# Reading the interface between a minibinder and a chagasin domain

The target, a proteinase inhibitor I42 chagasin domain-containing protein from Pseudonocardiaceae (possibly one domain of it): MFVQLAQSDAGAATELRVGDTVELRLPETPTTGYRWRWRLPEGVRLVADEHIAPFSAEEDHPQGGREASGAGPPGMGGVRRLALEITGAGRHLLEADLARPWEGEPRRSLSFVLTTVRDYAK

The starting minibinder, 70 residues long: HMTLKELISNFVDNGGVGNPVATKLLMEKILSLAKTEKQKRKIREIFEKFFKYGNYDFAKFYEEIKSVLQ

Computed backbone of the complex, before any changes:
């Protein structure tokens, strides 16, 4: 099953099953130097981890365009996409820190509780 | 004598992104931290990589410059 998480799911438990795919999308503006750092738990496998640039300039080139010559102004936000396959049962904690590598403390920290059951392998 | 951290932080926080004059000044200041011509060449390549196409991922930019300056 495909399960989509957002920032609003932080601090709450999400019930999952082994074999599920989880996708987390969080706002991220790399021009500020802030990036999400993940702490992945056991019981997951990384499938994708990417930054998706914003569409505020209304992508005029559906085919991907020729050049990004008119990309929106600097500081426009984007989305960080994390996709995980759930591989192990148990209670797992996915942690995310929004931080700059030249600063000692994260600006923001989120935690996602993943409660994975193995009920199909009776 | 500003550190790499201070140079990048000031650039980002003071609206330097997308400003060619501020970018050139940042490059000159970071180049002054380099000890060898090989380091300076790598720094110029990193600037072209990130600024020519508007790749303003400053976390990655910092890490790449830091790696060159070690």
């Amino acid at each position: 099953m495909f399960v989509q998480l957002a920032q609003s799911d932080a601090g709450a438990a999400t019930e999952l099953r082994v074999g599920d795919t989880v996708e987390l999308r969080l706002p991220e503006t790399p021009t500020t130097g802030y990036r999400w750092r993940w702490r992945l738990p056991e019981g997951v496998r990384l499938v994708a981890d990417e930054h998706i640039a914003p569409f505020s300039a209304e992508e005029d080139h559906p085919q991907g365009g020729r050049e990004a010559s008119g990309a929106g102004p600097p500081g426009m936000g984007g989305v960080r996409r994390l996709a995980l396959e759930i591989t192990g049962a148990g209670r797992h904690l996915l942690e995310a820190d929004l931080a700059r590598p030249w600063e000692g403390e994260p600006r923001r920290s989120l935690s996602f509780v993943l409660t994975t059951v193995r009920d199909y392998a009776k | 004598h500003m550190t790499l951290k201070e140079l990048i932080s000031n650039f980002v926080d003071n609206g330097g992104v997308g400003n060619p004059v501020a970018t050139k000044l940042l490059m000159e200041k970071i180049l002054s931290l380099a000890k060898t011509e090989k380091q300076k060449r790598k720094i110029r390549e990193i600037f072209e990589k990130f600024f020519k196409y508007g790749n303003y991922d400053f976390a990655k930019f910092y890490e790449e410059i830091k790696s060159v300056l070690q």

All structures here are computed, and every verdict on binding is a prediction from a modeled interface, not a measurement.

The site centers on two stretches of the target. One holds the helical Pro30, Thr31 and Thr32, followed by Gly33 in a loop and Arg35 on a strand. The other is a loop carrying Arg100, Pro101 and Trp102.

The binder approaches with helix 1 (Lys5, Ile8, Val12, Asp13), helix 4 (Phe58, Ala59, Tyr62, Glu63) and the loop residues Val17, Tyr56 and Asp57. All mutations are in the binder. Each mutant is built from and compared with the baseline, meaning the best design so far.

## The loop before helix 4 and the face of helix 1

Predicted binding for Asp57Lys is far weaker than for the baseline. Asp57 rests against the target's Pro30 and Arg35 and forms a salt bridge with the arginine, whereas the mutant cannot be placed reliably on the target. Lysine turns a pair of opposite charges into a pair of like ones, which is the probable cause.

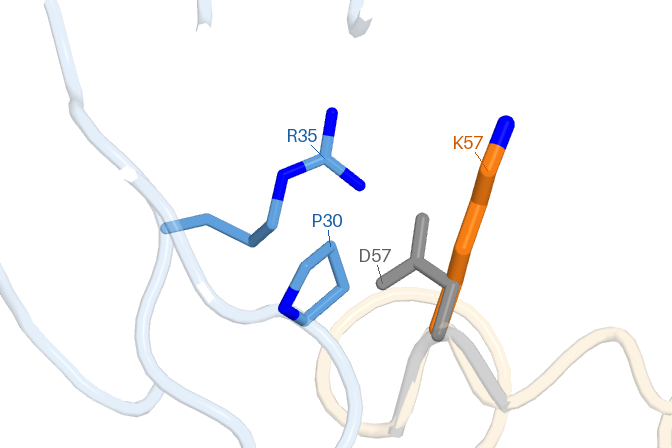
Asp57Lys laid onto the baseline pose, with the old side chain in gray, the new one in orange and the target's Pro30 and Arg35 in blue. These views use one predicted model apiece and draw its polar contacts as dashes; a bond that most other predictions lack is treated as absent in the text.

With Tyr56Phe in place, the binder is expected to bind far worse. Tyr56 lies against the target's Thr31, and their backbones share a hydrogen bond. The mutant has no dependable binding mode. Phenylalanine lacks only the hydroxyl, which takes no part in that bond, so the contacts do not explain the loss.

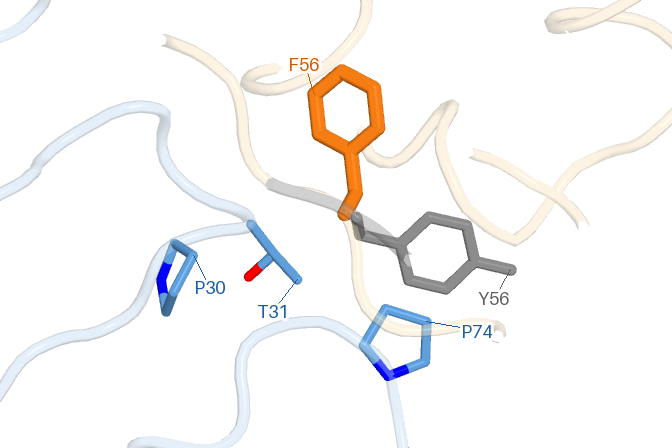
Tyr56Phe overlaid on the baseline pose, beside the target's Pro30, Thr31 and Pro74.

The computed effect of Asp13Trp on binding is strongly negative. Asp13 forms a salt bridge with the target's Arg100, and with tryptophan there the binder's position becomes uncertain. An indole ring can stack on arginine, but here it apparently cannot replace a small, negatively charged partner.

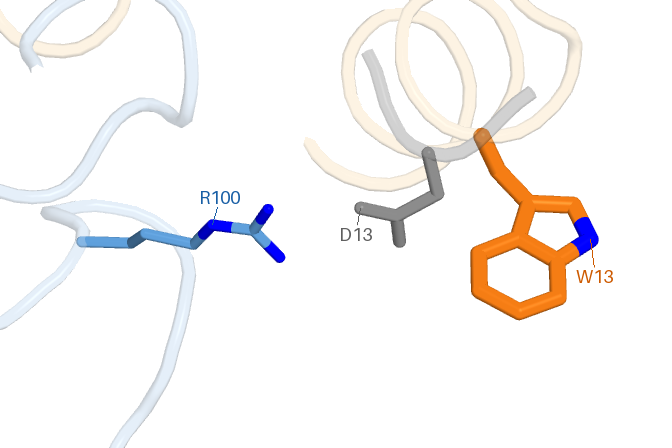
Asp13Trp overlaid on the baseline pose, beside the target's Arg100.

Val12His has much lower predicted affinity than the baseline. Val12 touches the target's Thr32, while the histidine mutant finds no convincing fit. A larger, more polar ring may be hard to accommodate where a compact hydrocarbon sits.

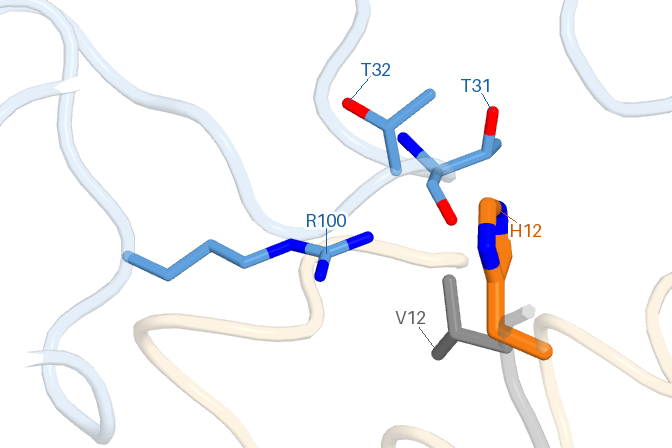
Val12His overlaid on the baseline pose, near the target's Thr31, Thr32 and Arg100.

With Asp57Trp, the binder is predicted to hold the target far less well. Tryptophan cannot reproduce the aspartate's salt bridge to the target's Arg35, and no reliable complex emerges. Both a positive and a neutral replacement now fare badly, suggesting that the negative charge matters, although both also add bulk. The starting design remains the baseline.

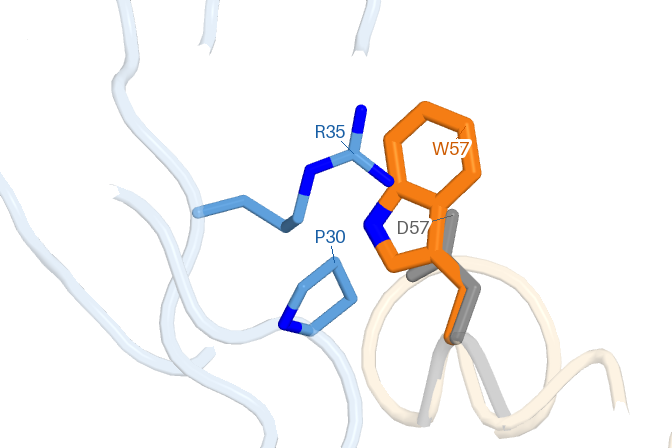
Asp57Trp overlaid on the baseline pose, beside the target's Pro30 and Arg35.

The modeled effect of Tyr56Val on binding is positive, and this mutant becomes the baseline. Valine keeps the backbone hydrogen bond to the target's Thr31 but gives up the tyrosine's packing there. The binder's Ala59 also loses touch with the target's Arg35. An aromatic ring is evidently dispensable, but lost contacts do not explain a gain, or why valine and phenylalanine fare so differently.

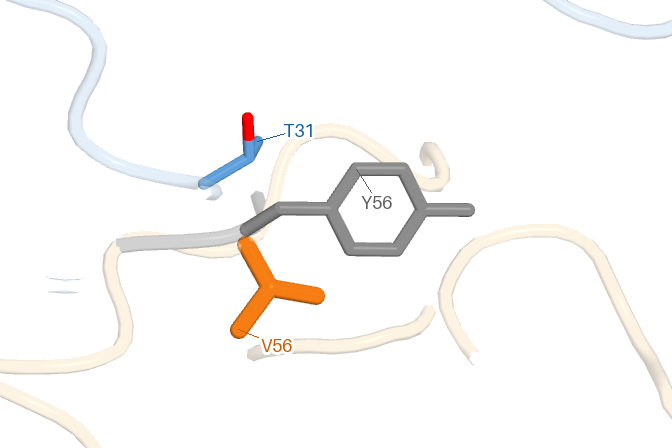
Tyr56Val beside the target's Thr31, with the previous binder laid onto the new pose.

Binding for Val12Leu is computed to be weaker than for the baseline, so valine stays. Position 12 trades the target's Thr32 for Trp102, and the binder's Ser9 gains a hydrogen bond to that tryptophan. However, the binder's Val56 loses its backbone bond to Thr31, and its Phe58 parts from Trp102. The longer side chain may win local contact at the expense of the fit elsewhere.

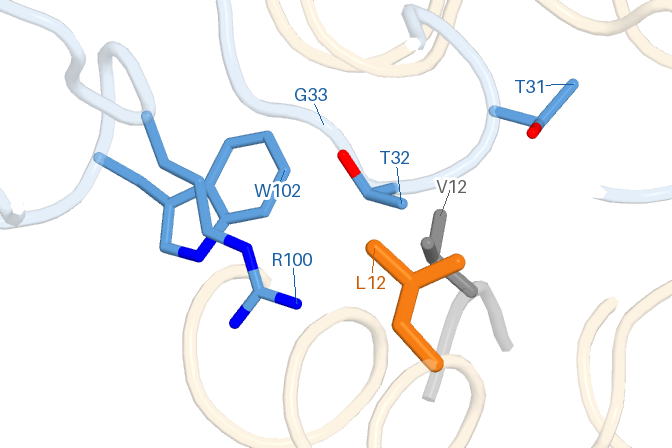
Val12Leu among the target's Thr31, Thr32, Gly33, Arg100 and Trp102.

## Helix 4 and the surroundings of target Pro101 and Trp102

Carrying Lys5Phe/Ala59Trp, the binder is expected to bind far worse, and neither mutation is kept. In the baseline, Lys5 lies against the target's Trp102 and Ala59 against its Pro101. The mutant has no well-defined placement. Crowding by the new rings is plausible, but this pair cannot tell us which mutation is responsible.

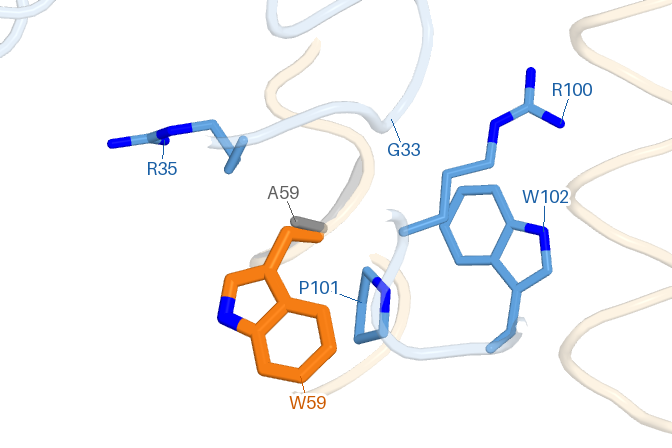
Ala59Trp from the double mutant, overlaid on the baseline pose near the target's Gly33, Arg35, Arg100, Pro101 and Trp102.

Phe58Ile has a positive effect on predicted binding and joins Tyr56Val in the baseline. Isoleucine preserves the backbone hydrogen bond to the target's Pro30 and the packing against Thr31 and Trp102, and it also reaches Gly33. Elsewhere, the binder's Ser9 gains a hydrogen bond to Trp102, its Val17 gains contact with Thr31, and its Lys60 no longer sits near the like-charged Arg35. A nonpolar side chain smaller than phenylalanine may let the binder settle more comfortably.

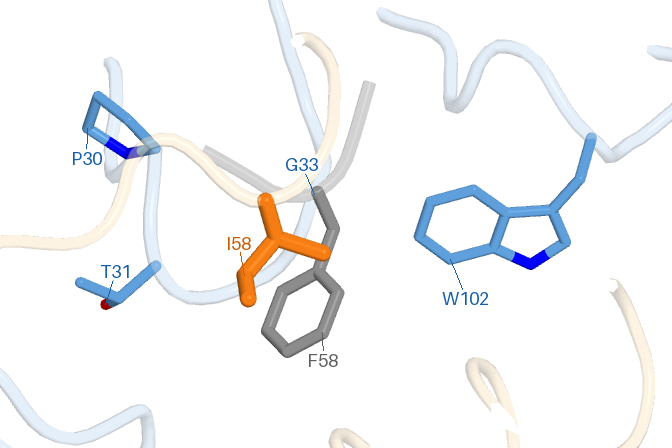
Phe58Ile among the target's Pro30, Thr31, Gly33 and Trp102.

Predicted affinity for Phe50Asp/Ile58Met is higher than for the baseline, and both mutations are carried forward. Position 50, on helix 3, makes no persistent target contact as either residue. Met58 keeps the backbone bond to the target's Pro30 and still touches Thr31 and Trp102, though not Gly33.

Around it, new packing joins the binder's Val12 to Trp102, its Asp57 to Arg35 and its Ala59 to Gly33, while the Ser9 hydrogen bond disappears. Flexible methionine might help its neighbors fit, but neither mutation is tested alone, so the credit belongs to the pair.

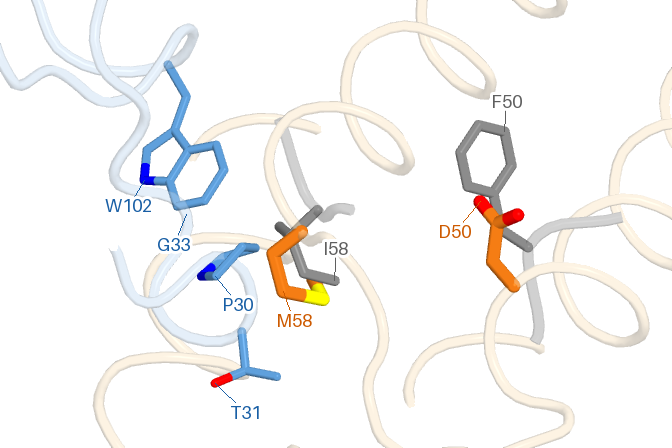
Phe50Asp/Ile58Met, shown with the target's Pro30, Thr31, Gly33 and Trp102.

With Asp57Val/Ala59Phe, the binder is modeled as binding far worse. In the baseline, Asp57 meets the target's Pro30 and Arg35, and Ala59 nestles against its Gly33 and Pro101. The mutant cannot be positioned with confidence. Removing the salt bridge, putting a ring where a methyl group fits, or both could account for this.

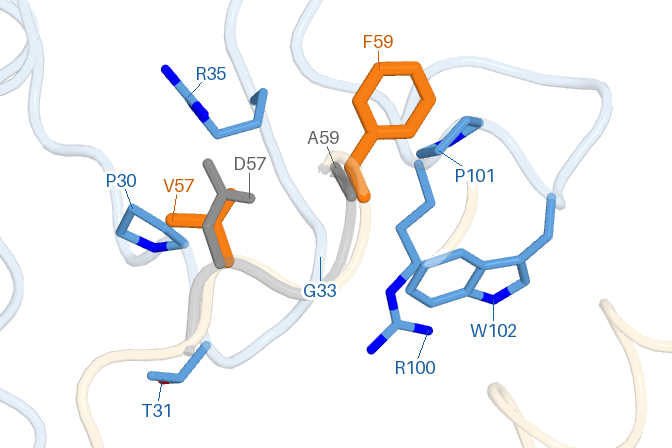
Asp57Val/Ala59Phe overlaid on the baseline pose, with target residues including Pro30, Gly33, Arg35 and Pro101.

The predicted effect of Ile8Arg/Ser9Thr on binding is sharply negative. Ile8 leans on the target's Trp102, which Ser9 only grazes, and the mutant yields no trustworthy arrangement. Arginine puts a charge into a hydrophobic contact, while β-branched threonine tends to suit helices poorly. Their contributions cannot be separated, and the baseline stands.

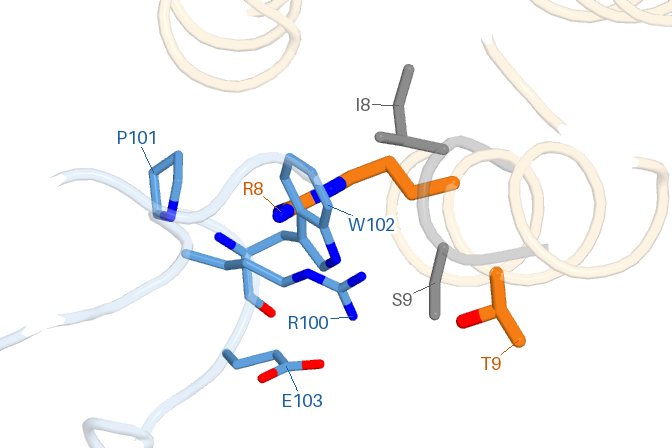
Ile8Arg/Ser9Thr overlaid on the baseline pose, beside the target's Arg100, Pro101, Trp102 and Glu103.

Computed binding for Ala59Met is far below that of the baseline. Methionine still meets the target's Pro101, but it touches Arg35 in place of Gly33. This single mutation suggests that position 59 has little spare room, which agrees with the double mutants that put tryptophan or phenylalanine there. Alanine stays.

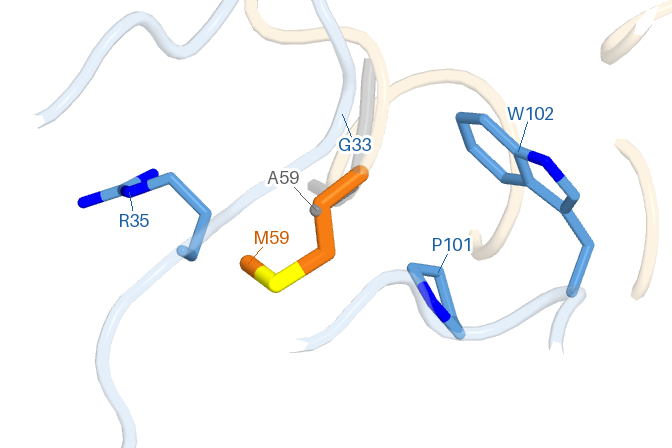
Ala59Met among the target's Gly33, Arg35, Pro101 and Trp102.

## Side chains that share target Trp102

With Lys5Phe alone, the binder is predicted to bind far worse. Phenylalanine touches the target's Trp102 as lysine does, but the binder shifts on the target. The mutation is therefore harmful on this baseline even without Ala59Trp. Lysine can lay its flexible chain along an indole while keeping its charge in water, an arrangement a rigid ring may be unable to copy.

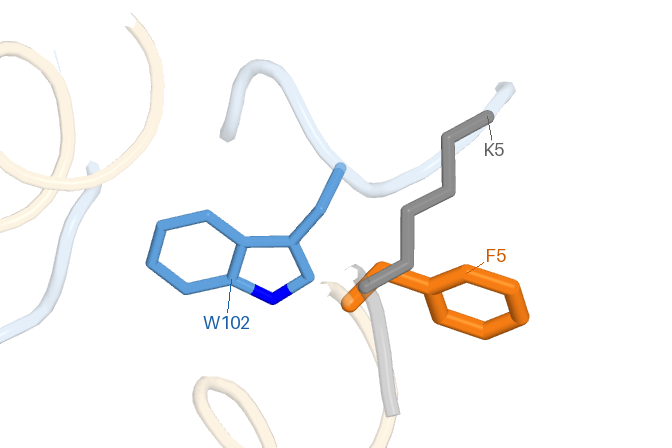
Lys5Phe beside the target's Trp102.

The effect of Lys5Tyr on modeled binding is also strongly negative. Contact with the target's Trp102 survives, and again the binder moves. Adding a hydroxyl does not rescue the ring, which points to lysine's shape or charge as the useful feature. Lys5 is retained.

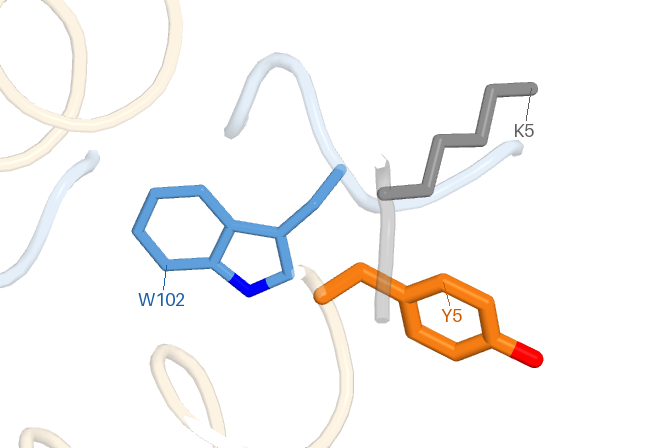
Lys5Tyr beside the target's Trp102.

Expected binding for Met58Tyr is much weaker than for the baseline, so methionine stays. Tyrosine keeps the backbone bond to the target's Pro30 and the contacts with Thr31 and Trp102. Farther off, the binder's Val17 leaves Thr31, its Ala59 leaves Gly33, and its Asp13 comes near the target's like-charged Glu103. The bulky ring probably disturbs the surrounding fit, consistent with isoleucine outperforming phenylalanine here.

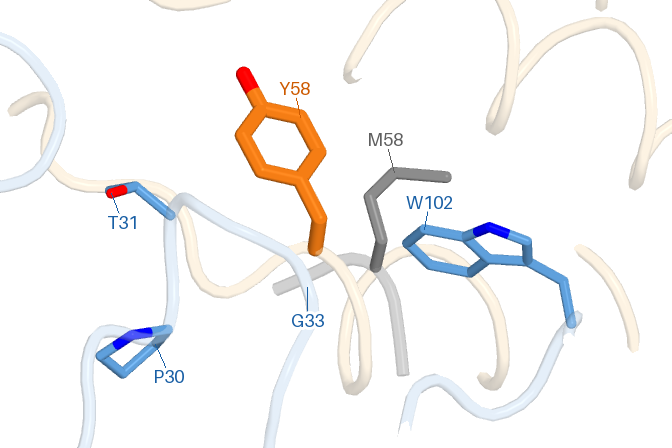
Met58Tyr among the target's Pro30, Thr31, Gly33 and Trp102.

## The interface as a whole

The best design of the series carries Phe50Asp/Tyr56Val/Phe58Met: HMTLKELISNFVDNGGVGNPVATKLLMEKILSLAKTEKQKRKIREIFEKDFKYGNVDMAKFYEEIKSVLQ

It is predicted to bind far better than the starting design, and its interface is modeled with confidence.

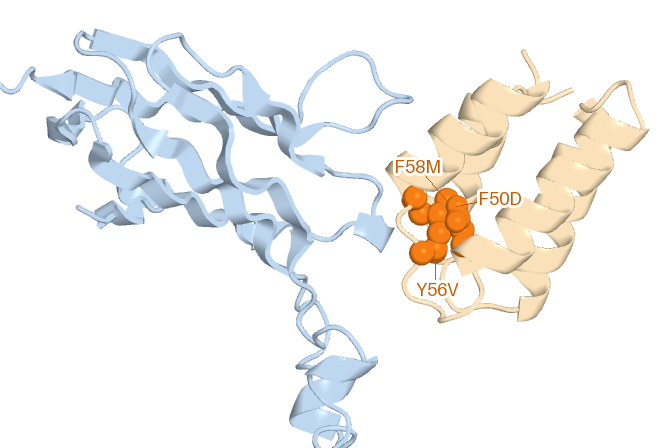
The final complex, with the target in pale blue, the binder in pale orange and the side chains changed by Phe50Asp/Tyr56Val/Phe58Met as orange spheres.

The predictions favor a binder that surrounds the target's Trp102, here with Lys5, Ile8, Val12, Met58 and Tyr62, and covers its Pro101 with Ala59, Tyr62 and Glu63. They also favor an acidic partner for each target arginine at the site: binder Asp13 for Arg100 and binder Asp57 for Arg35. Along the target's helical stretch, the binder's residue 58 bonds backbone to backbone with Pro30, its Val17 meets Thr31 and its Val12 meets Thr32.

Among the binder side chains compared, the predictions prefer a nonpolar, nonaromatic one at 58, with methionine best when accompanied by Asp50. They favor valine at 12 and 56, small alanine at 59 and lysine at 5. Keeping Ile8 and Ser9 also looks prudent, though they are only changed together. The changes to avoid are removing either salt bridge, enlarging residue 12 or 59, and placing an aromatic ring at 5, 56 or 58.